# Editing a minibinder against a Thermomonosporaceae acyl dehydratase

The target, an acyl dehydratase from Thermomonosporaceae: MSGAPPVEGFTVTPGPVQLFAFSAATWNPHRVHYDADYCREVEDYPGVVVPGPLQGSWLLELAEAWARRAGLRVESIEYRNVRPAFCGAELAVGGRVVQGPPEASLELWVASPDGERHCVAAAHARPPG

The starting binder, 82 residues long: MEIPIAAKQVELKNGKIVLLLVYPDPDSDDDGYKVEILLSSKEDDDFPVYKIIIARSDELDKENPDPDDVIELAIKKANEKL

Structure prediction before any mutation:
Amino acid sequence: MSGAPPVEGFTVTPGPVQLFAFSAATWNPHRVHYDADYCREVEDYPGVVVPGPLQGSWLLELAEAWARRAGLRVESIEYRNVRPAFCGAELAVGGRVVQGPPEASLELWVASPDGERHCVAAAHARPPG
Amino acid sequence: MEIPIAAKQVELKNGKIVLLLVYPDPDSDDDGYKVEILLSSKEDDDFPVYKIIIARSDELDKENPDPDDVIELAIKKANEKL
């Protein structure tokens, strides 16, 4: 987008300690977020599910880093979890500018290396003040 | 990834429930705070949508606001926007 820096994505590989700590701090006791045996035996998942709000926190981190470089502040983000993501998976946190400053909007995502999306989001940013 | 220093569930005037997550604000010049106001809502039966709006210490006309000051701002902001 003209006049706006590109979104510089990053990768994460969430581990079990991080998932446990996040679930505890946010009072999210859902068993799929900390109990691998439950996930495999009851839900037929290959492992512990990464909480949706943790993915939201990564997306917000990306949006805030972009906004700092663009001289803006994030006003809001809206996201949807569309496919479970699992502990230990390498995930790409990416995005693109949809509309540049002064009232910018971003499309953001969490995706696996094959491009399959786990979380999709829109963020809005504005000048400070 | 940072862990919030406080979390609080609040019912808004319109009956919606939000989760407030308080963090130190890394973009603050004055060691301020930000509050992420998280609303989950259903767009259909099985797929919640999450929205975050943000309240920050520097939106307050008060020197050295504490986390409770920013929480109060966040509640006001949530009632106005959500």

The site combines helices with an exposed strand edge. The binder's fourth strand pairs with that edge, its Tyr50 and Ile52 making backbone hydrogen bonds to target Tyr79 and Ile77. Alongside, the target's helices present Phe22, Ser57, Leu60, Glu64 and Arg68.

All structures and outcomes here are computed predictions, not measurements. Each mutant makes one edit to the incumbent, the best binder so far.

## The pairing strand and its surroundings

The first mutant, p.Val49Pro, changes a fourth-strand valine resting against target Glu78 and Arg80. This form is predicted to grip less tightly than the starting design. It has no reliable pose, but proline may distort the strand just before it pairs with the target.

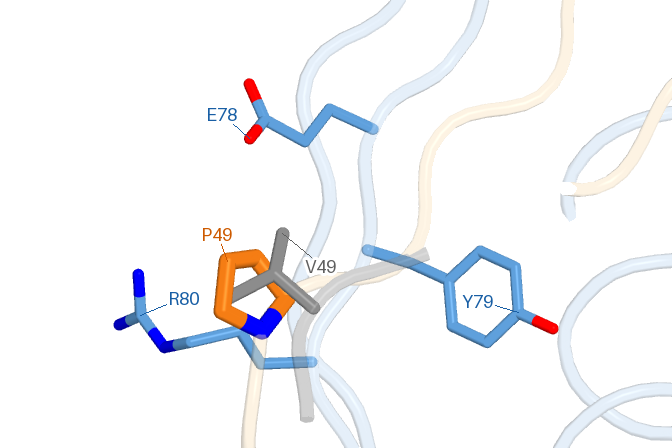
Edit p.Val49Pro beside target Glu78, Tyr79 and Arg80, with the old side chain gray, the new one orange and target residues blue. The close-ups each come from a single predicted structure, whose polar contacts are dashed; a bond that most other predictions lack is treated as absent in the text.

In the adjoining loop, p.Pro48Gln replaces a proline that only grazes target Arg80. The prediction places it about level with the incumbent, and it is not kept. Gln48 adds a backbone hydrogen bond to target Asn81, while binder Met1 loses target Leu54. An extra hydrogen bond need not bring a net gain.

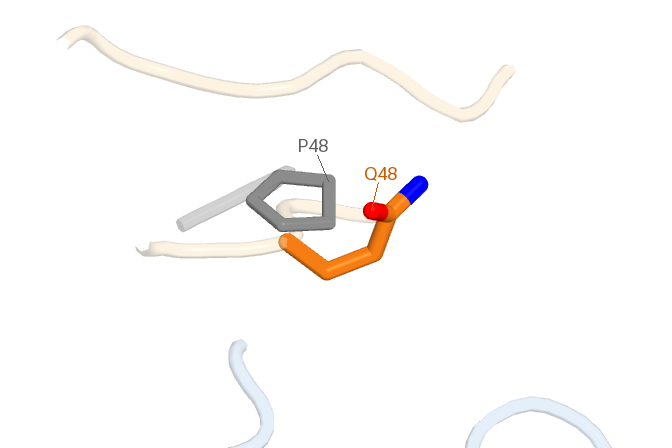
Edit p.Pro48Gln, with no target residue close enough to draw.

Edit p.Ile37Ala shortens a third-strand residue with no consistent target contact. The mutant is modelled as a worse binder than the incumbent. Its placement is uncertain, so contacts offer no explanation; perhaps isoleucine supports the binder's own fold.

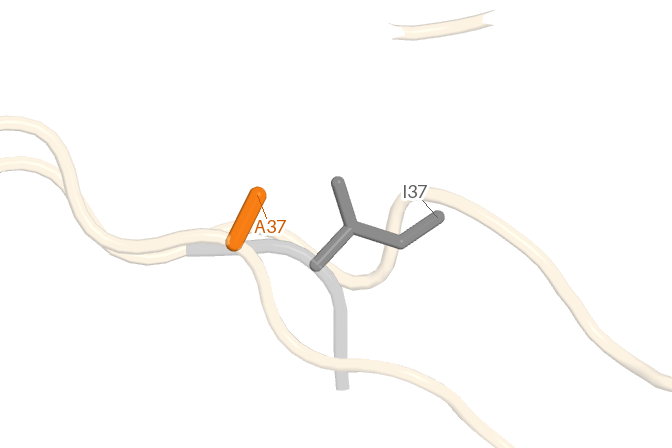
Edit p.Ile37Ala, with no target residue within drawing range.

Edit p.Arg56Gln replaces a fourth-strand arginine that forms a salt bridge with target Glu64, hydrogen-bonds to the target's Val74 backbone and lies against its like-charged Arg73. The glutamine form is expected to hold less tightly. No dependable pose emerges, though glutamine may be too small to span these neighbours.

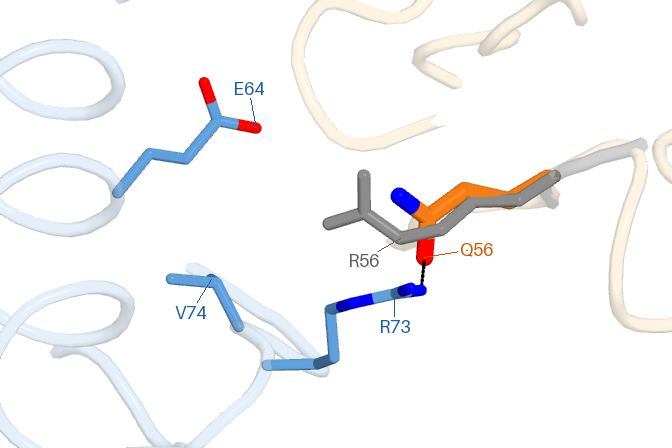
Edit p.Arg56Gln near target Glu64, Arg73 and Val74.

Edit p.Ile52Glu alters a residue that pairs with target Ile77 and nestles against both it and target Tyr79. The calculation puts this mutant below the incumbent. It cannot be placed with confidence, plausibly because burying a charge among hydrophobic side chains is costly.

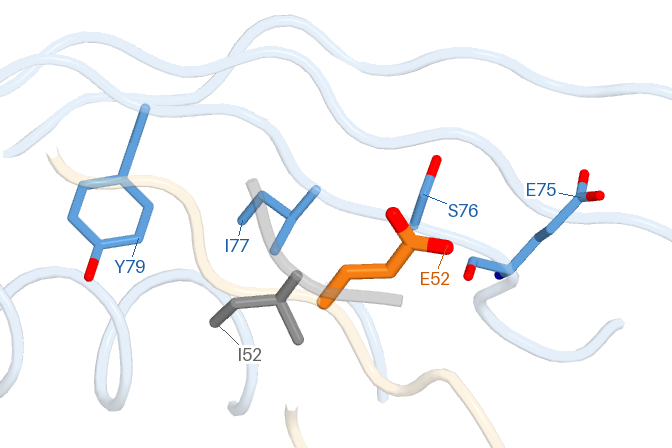
Edit p.Ile52Glu laid onto the earlier design's pose, with target Glu75, Ser76, Ile77 and Tyr79.

Further along the strand, p.Ile54Pro changes the residue touching target Leu60 and Val74. This mutant is predicted to be a far better binder and becomes the incumbent. Pro54 keeps both contacts. Elsewhere, binder Ile3 gains target Ala21 and Phe22, and binder Pro4 also reaches that phenylalanine, although binder Arg56 loses its hydrogen bond to target Val74. Proline may fix the backbone in a shape that seats the whole binder better.

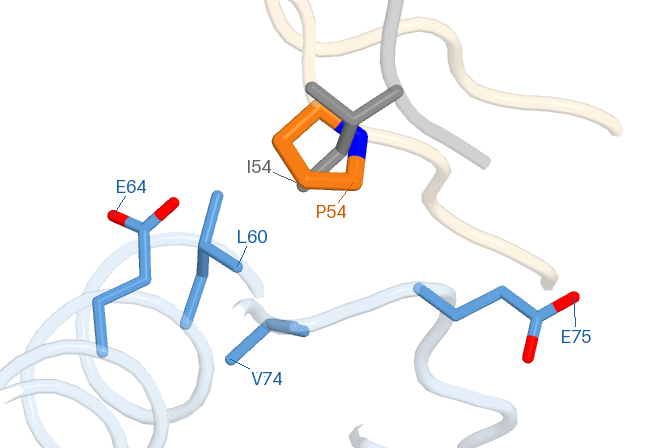
Edit p.Ile54Pro among target Leu60, Glu64, Val74 and Glu75.

## The flanking loops

Edit p.Phe47Tyr adds a hydroxyl to a loop residue lying against target Arg80. This form is computed to grip about as tightly as the incumbent, so phenylalanine stays. Tyr47 makes a backbone hydrogen bond to target Arg80 and touches target Asn81 and Val82, suggesting that either ring suits this edge.

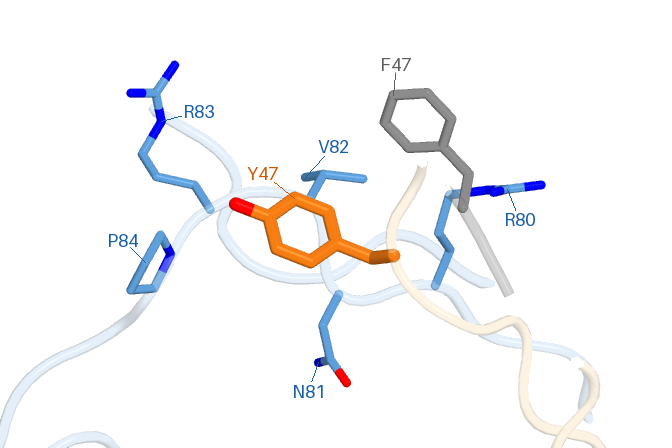
Edit p.Phe47Tyr alongside target Arg80 through Pro84.

In another loop, p.Asp27Tyr replaces an aspartate that forms a salt bridge with target Arg68. The prediction places it above the incumbent, and the edit is carried forward. Tyr27 lies against target Ala65 and Arg68, and binder Tyr50 gains target Gly52 and Pro53. Binder Phe47 leaves target Arg80, and binder Arg56 is no longer near target Arg68. A broad ring covering the helix may be worth more than an exposed charge pair.

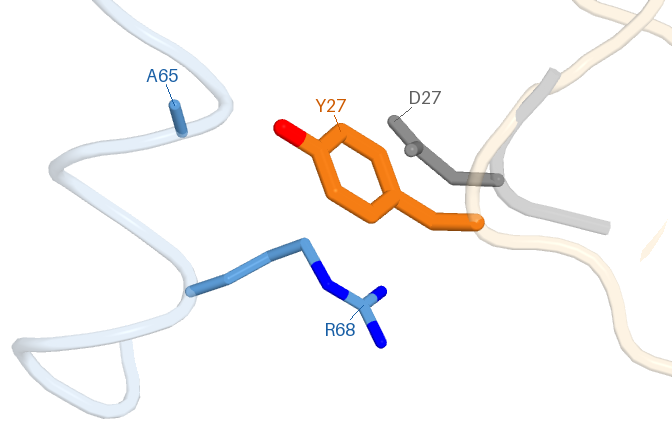
Edit p.Asp27Tyr beside target Ala65 and Arg68.

## Across the target's helices

Edit p.Glu36Arg reverses the charge of a third-strand residue that hydrogen-bonds to target Ser57 and touches target Leu60. The mutant is modelled as a far worse binder. Arg36 keeps those contacts, but binder Arg56 now sits near target Arg68 and Arg73, and binder Tyr50 loses target Gly52. Charge repulsion may contribute even though the local contacts look unchanged.

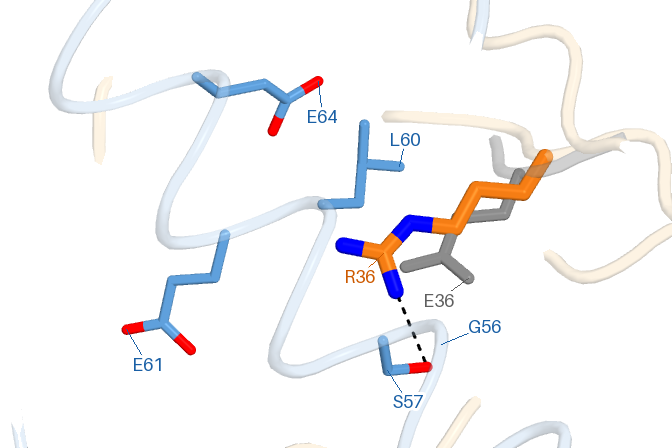
Edit p.Glu36Arg with target Gly56, Ser57, Leu60, Glu61 and Glu64.

Edit p.Glu36Ile instead puts a hydrophobic residue where the glutamate meets target Ser57 and Leu60. This form is predicted to grip less tightly. Ile36 only brushes the leucine, and neither it nor binder Tyr23 now hydrogen-bonds to the serine. The loss of this polar network is a likely cause.

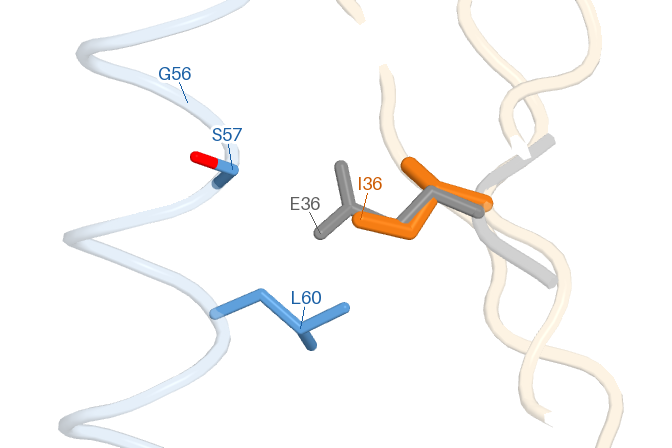
Edit p.Glu36Ile facing target Gly56, Ser57 and Leu60.

On the second strand, p.Leu21Ile reshapes a side chain in faint contact with target Phe22, Thr26 and Ser57. The calculation puts it roughly level with the incumbent, which stays. Ile21 settles against target Thr26 while binder Tyr50 loses target Gly52 and Pro53, possibly an even trade.

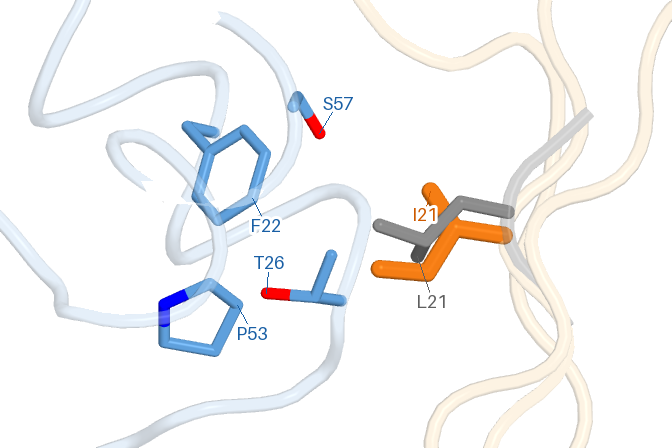
Edit p.Leu21Ile near target Phe22, Thr26, Pro53 and Ser57.

Edit p.Leu21Arg swaps that same lightly engaged leucine for a long, charged residue. The mutant is expected to be a far worse binder. Arg21 hydrogen-bonds to target Ser57 and the target's Pro53 backbone, while binder Glu36 loses its hold on the serine. Arginine seems to displace a better-suited partner.

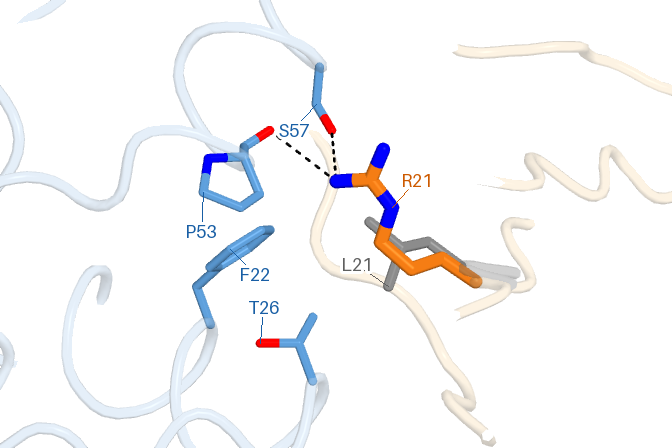
Edit p.Leu21Arg near target Phe22, Thr26, Pro53 and Ser57.

Edit p.Tyr27Glu exchanges the ring covering target Ala65 and Arg68 for an acid. This form is computed to hold less tightly. Glu27 restores the salt bridge to the arginine but misses the alanine, and binder Tyr50 loses target Gly52 and Pro53. Both acids trail tyrosine here, suggesting that coverage matters more than charge.

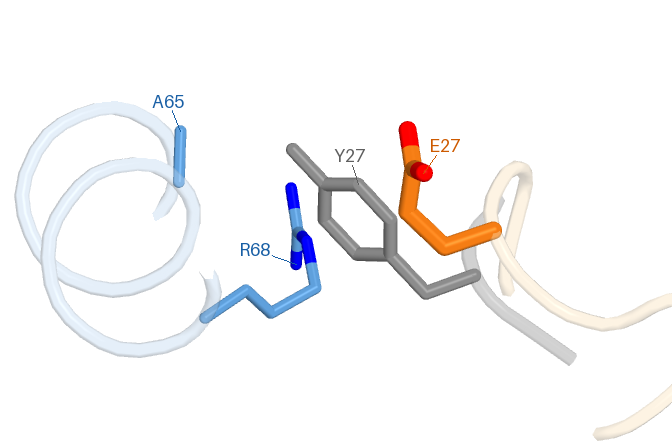
Edit p.Tyr27Glu beside target Ala65 and Arg68.

## Where helix meets strand

Edit p.Arg56Tyr removes the arginine's salt bridge with target Glu64. The prediction places this mutant above the incumbent, which it replaces. Tyr56 hydrogen-bonds to that glutamate and rests against both it and target Arg73, while binder Tyr27 and Lys34 also close in on the glutamate. Tyrosine plausibly supplies bulk that glutamine lacks, without bringing positive charge near the target's arginines.

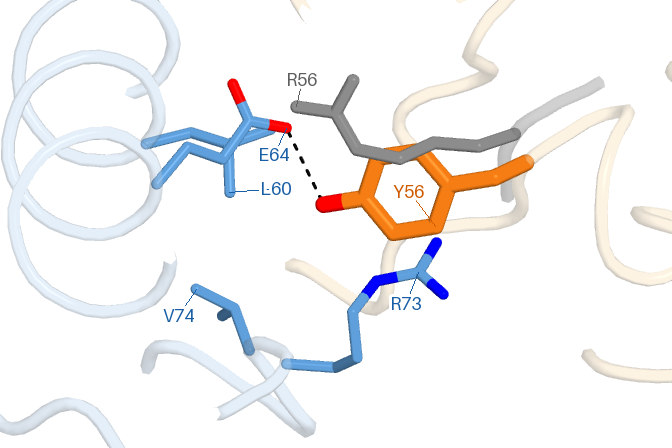
Edit p.Arg56Tyr among target Leu60, Glu64, Arg73 and Val74.

Edit p.Pro54Asn puts a polar residue where proline touches target Leu60 and Val74. The mutant is modelled as a far worse binder. Asn54 trades that packing for hydrogen bonds to the backbone of target Val74 and Glu75, while binder Ile3, Pro4 and Ala7 lose target Ala21, Phe22 and Thr26, respectively. This supports the idea that proline helps seat distant parts of the binder.

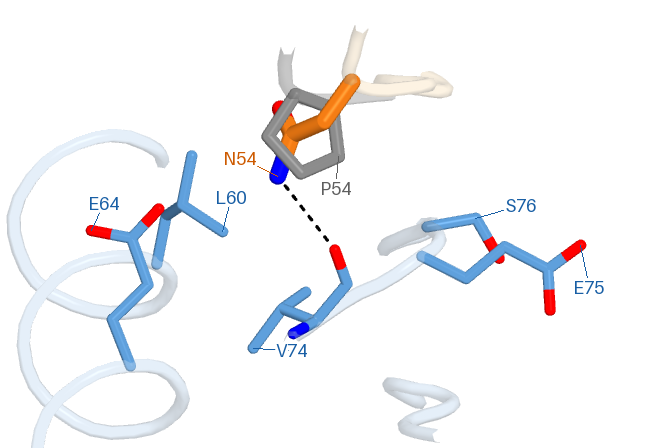
Edit p.Pro54Asn with target Leu60, Glu64, Val74, Glu75 and Ser76.

Edit p.Glu36Asn substitutes a shorter, neutral side chain for the glutamate contacting target Ser57 and Leu60. This form is predicted to grip far less tightly. Asn36 keeps only the leucine, and binder Ala7, Leu38 and Phe47 lose target Thr26, Tyr79 and Asn81, respectively. Taken together, the substitutions here suggest that both glutamate's reach and its charge matter.

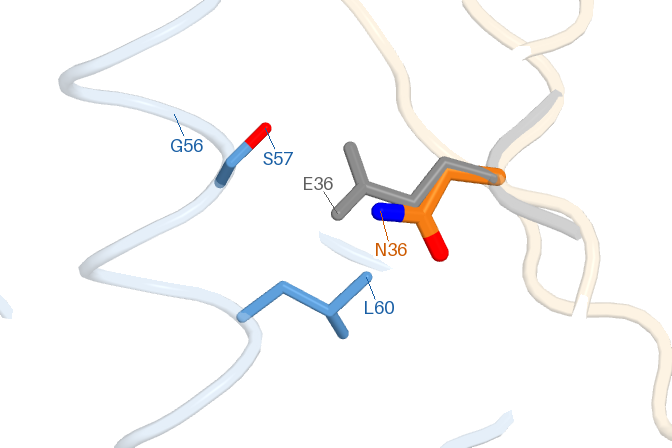
Edit p.Glu36Asn facing target Gly56, Ser57 and Leu60.

## The whole interface

The best design carries p.Asp27Tyr, p.Ile54Pro and p.Arg56Tyr. It is predicted to bind far better than the start, with a confidently modelled interface.

Its sequence: MEIPIAAKQVELKNGKIVLLLVYPDPYSDDDGYKVEILLSSKEDDDFPVYKIIPAYSDELDKENPDPDDVIELAIKKANEKL

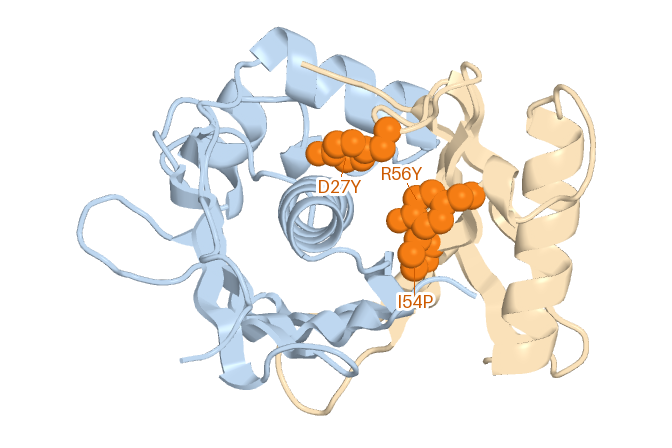
The final complex, with the target pale blue, the binder pale orange and side chains that differ from the start as orange spheres.

The predictions favor a binder that pairs with target Ile77 and Tyr79 through its own Ile52 and Tyr50, keeping position 52 hydrophobic. They favor proline at binder position 54 against target Leu60 and Val74, and tyrosines at 27 and 56 to cover target Glu64, Ala65, Arg68 and Arg73. Target Ser57 is best served by binder Glu36 and Tyr23, with leucine or isoleucine nearby at 21. Binder position 47 accepts phenylalanine or tyrosine, and 48 proline or glutamine.

In the binder, the predictions disfavor proline at 49, glutamate at 52, asparagine at 54, glutamine at 56, acids at 27, arginine at 21, alanine at 37 and every tested replacement of Glu36. Added hydrogen bonds alone earn no preference: the favored edits fit their own patch and also bring other binder residues against the target.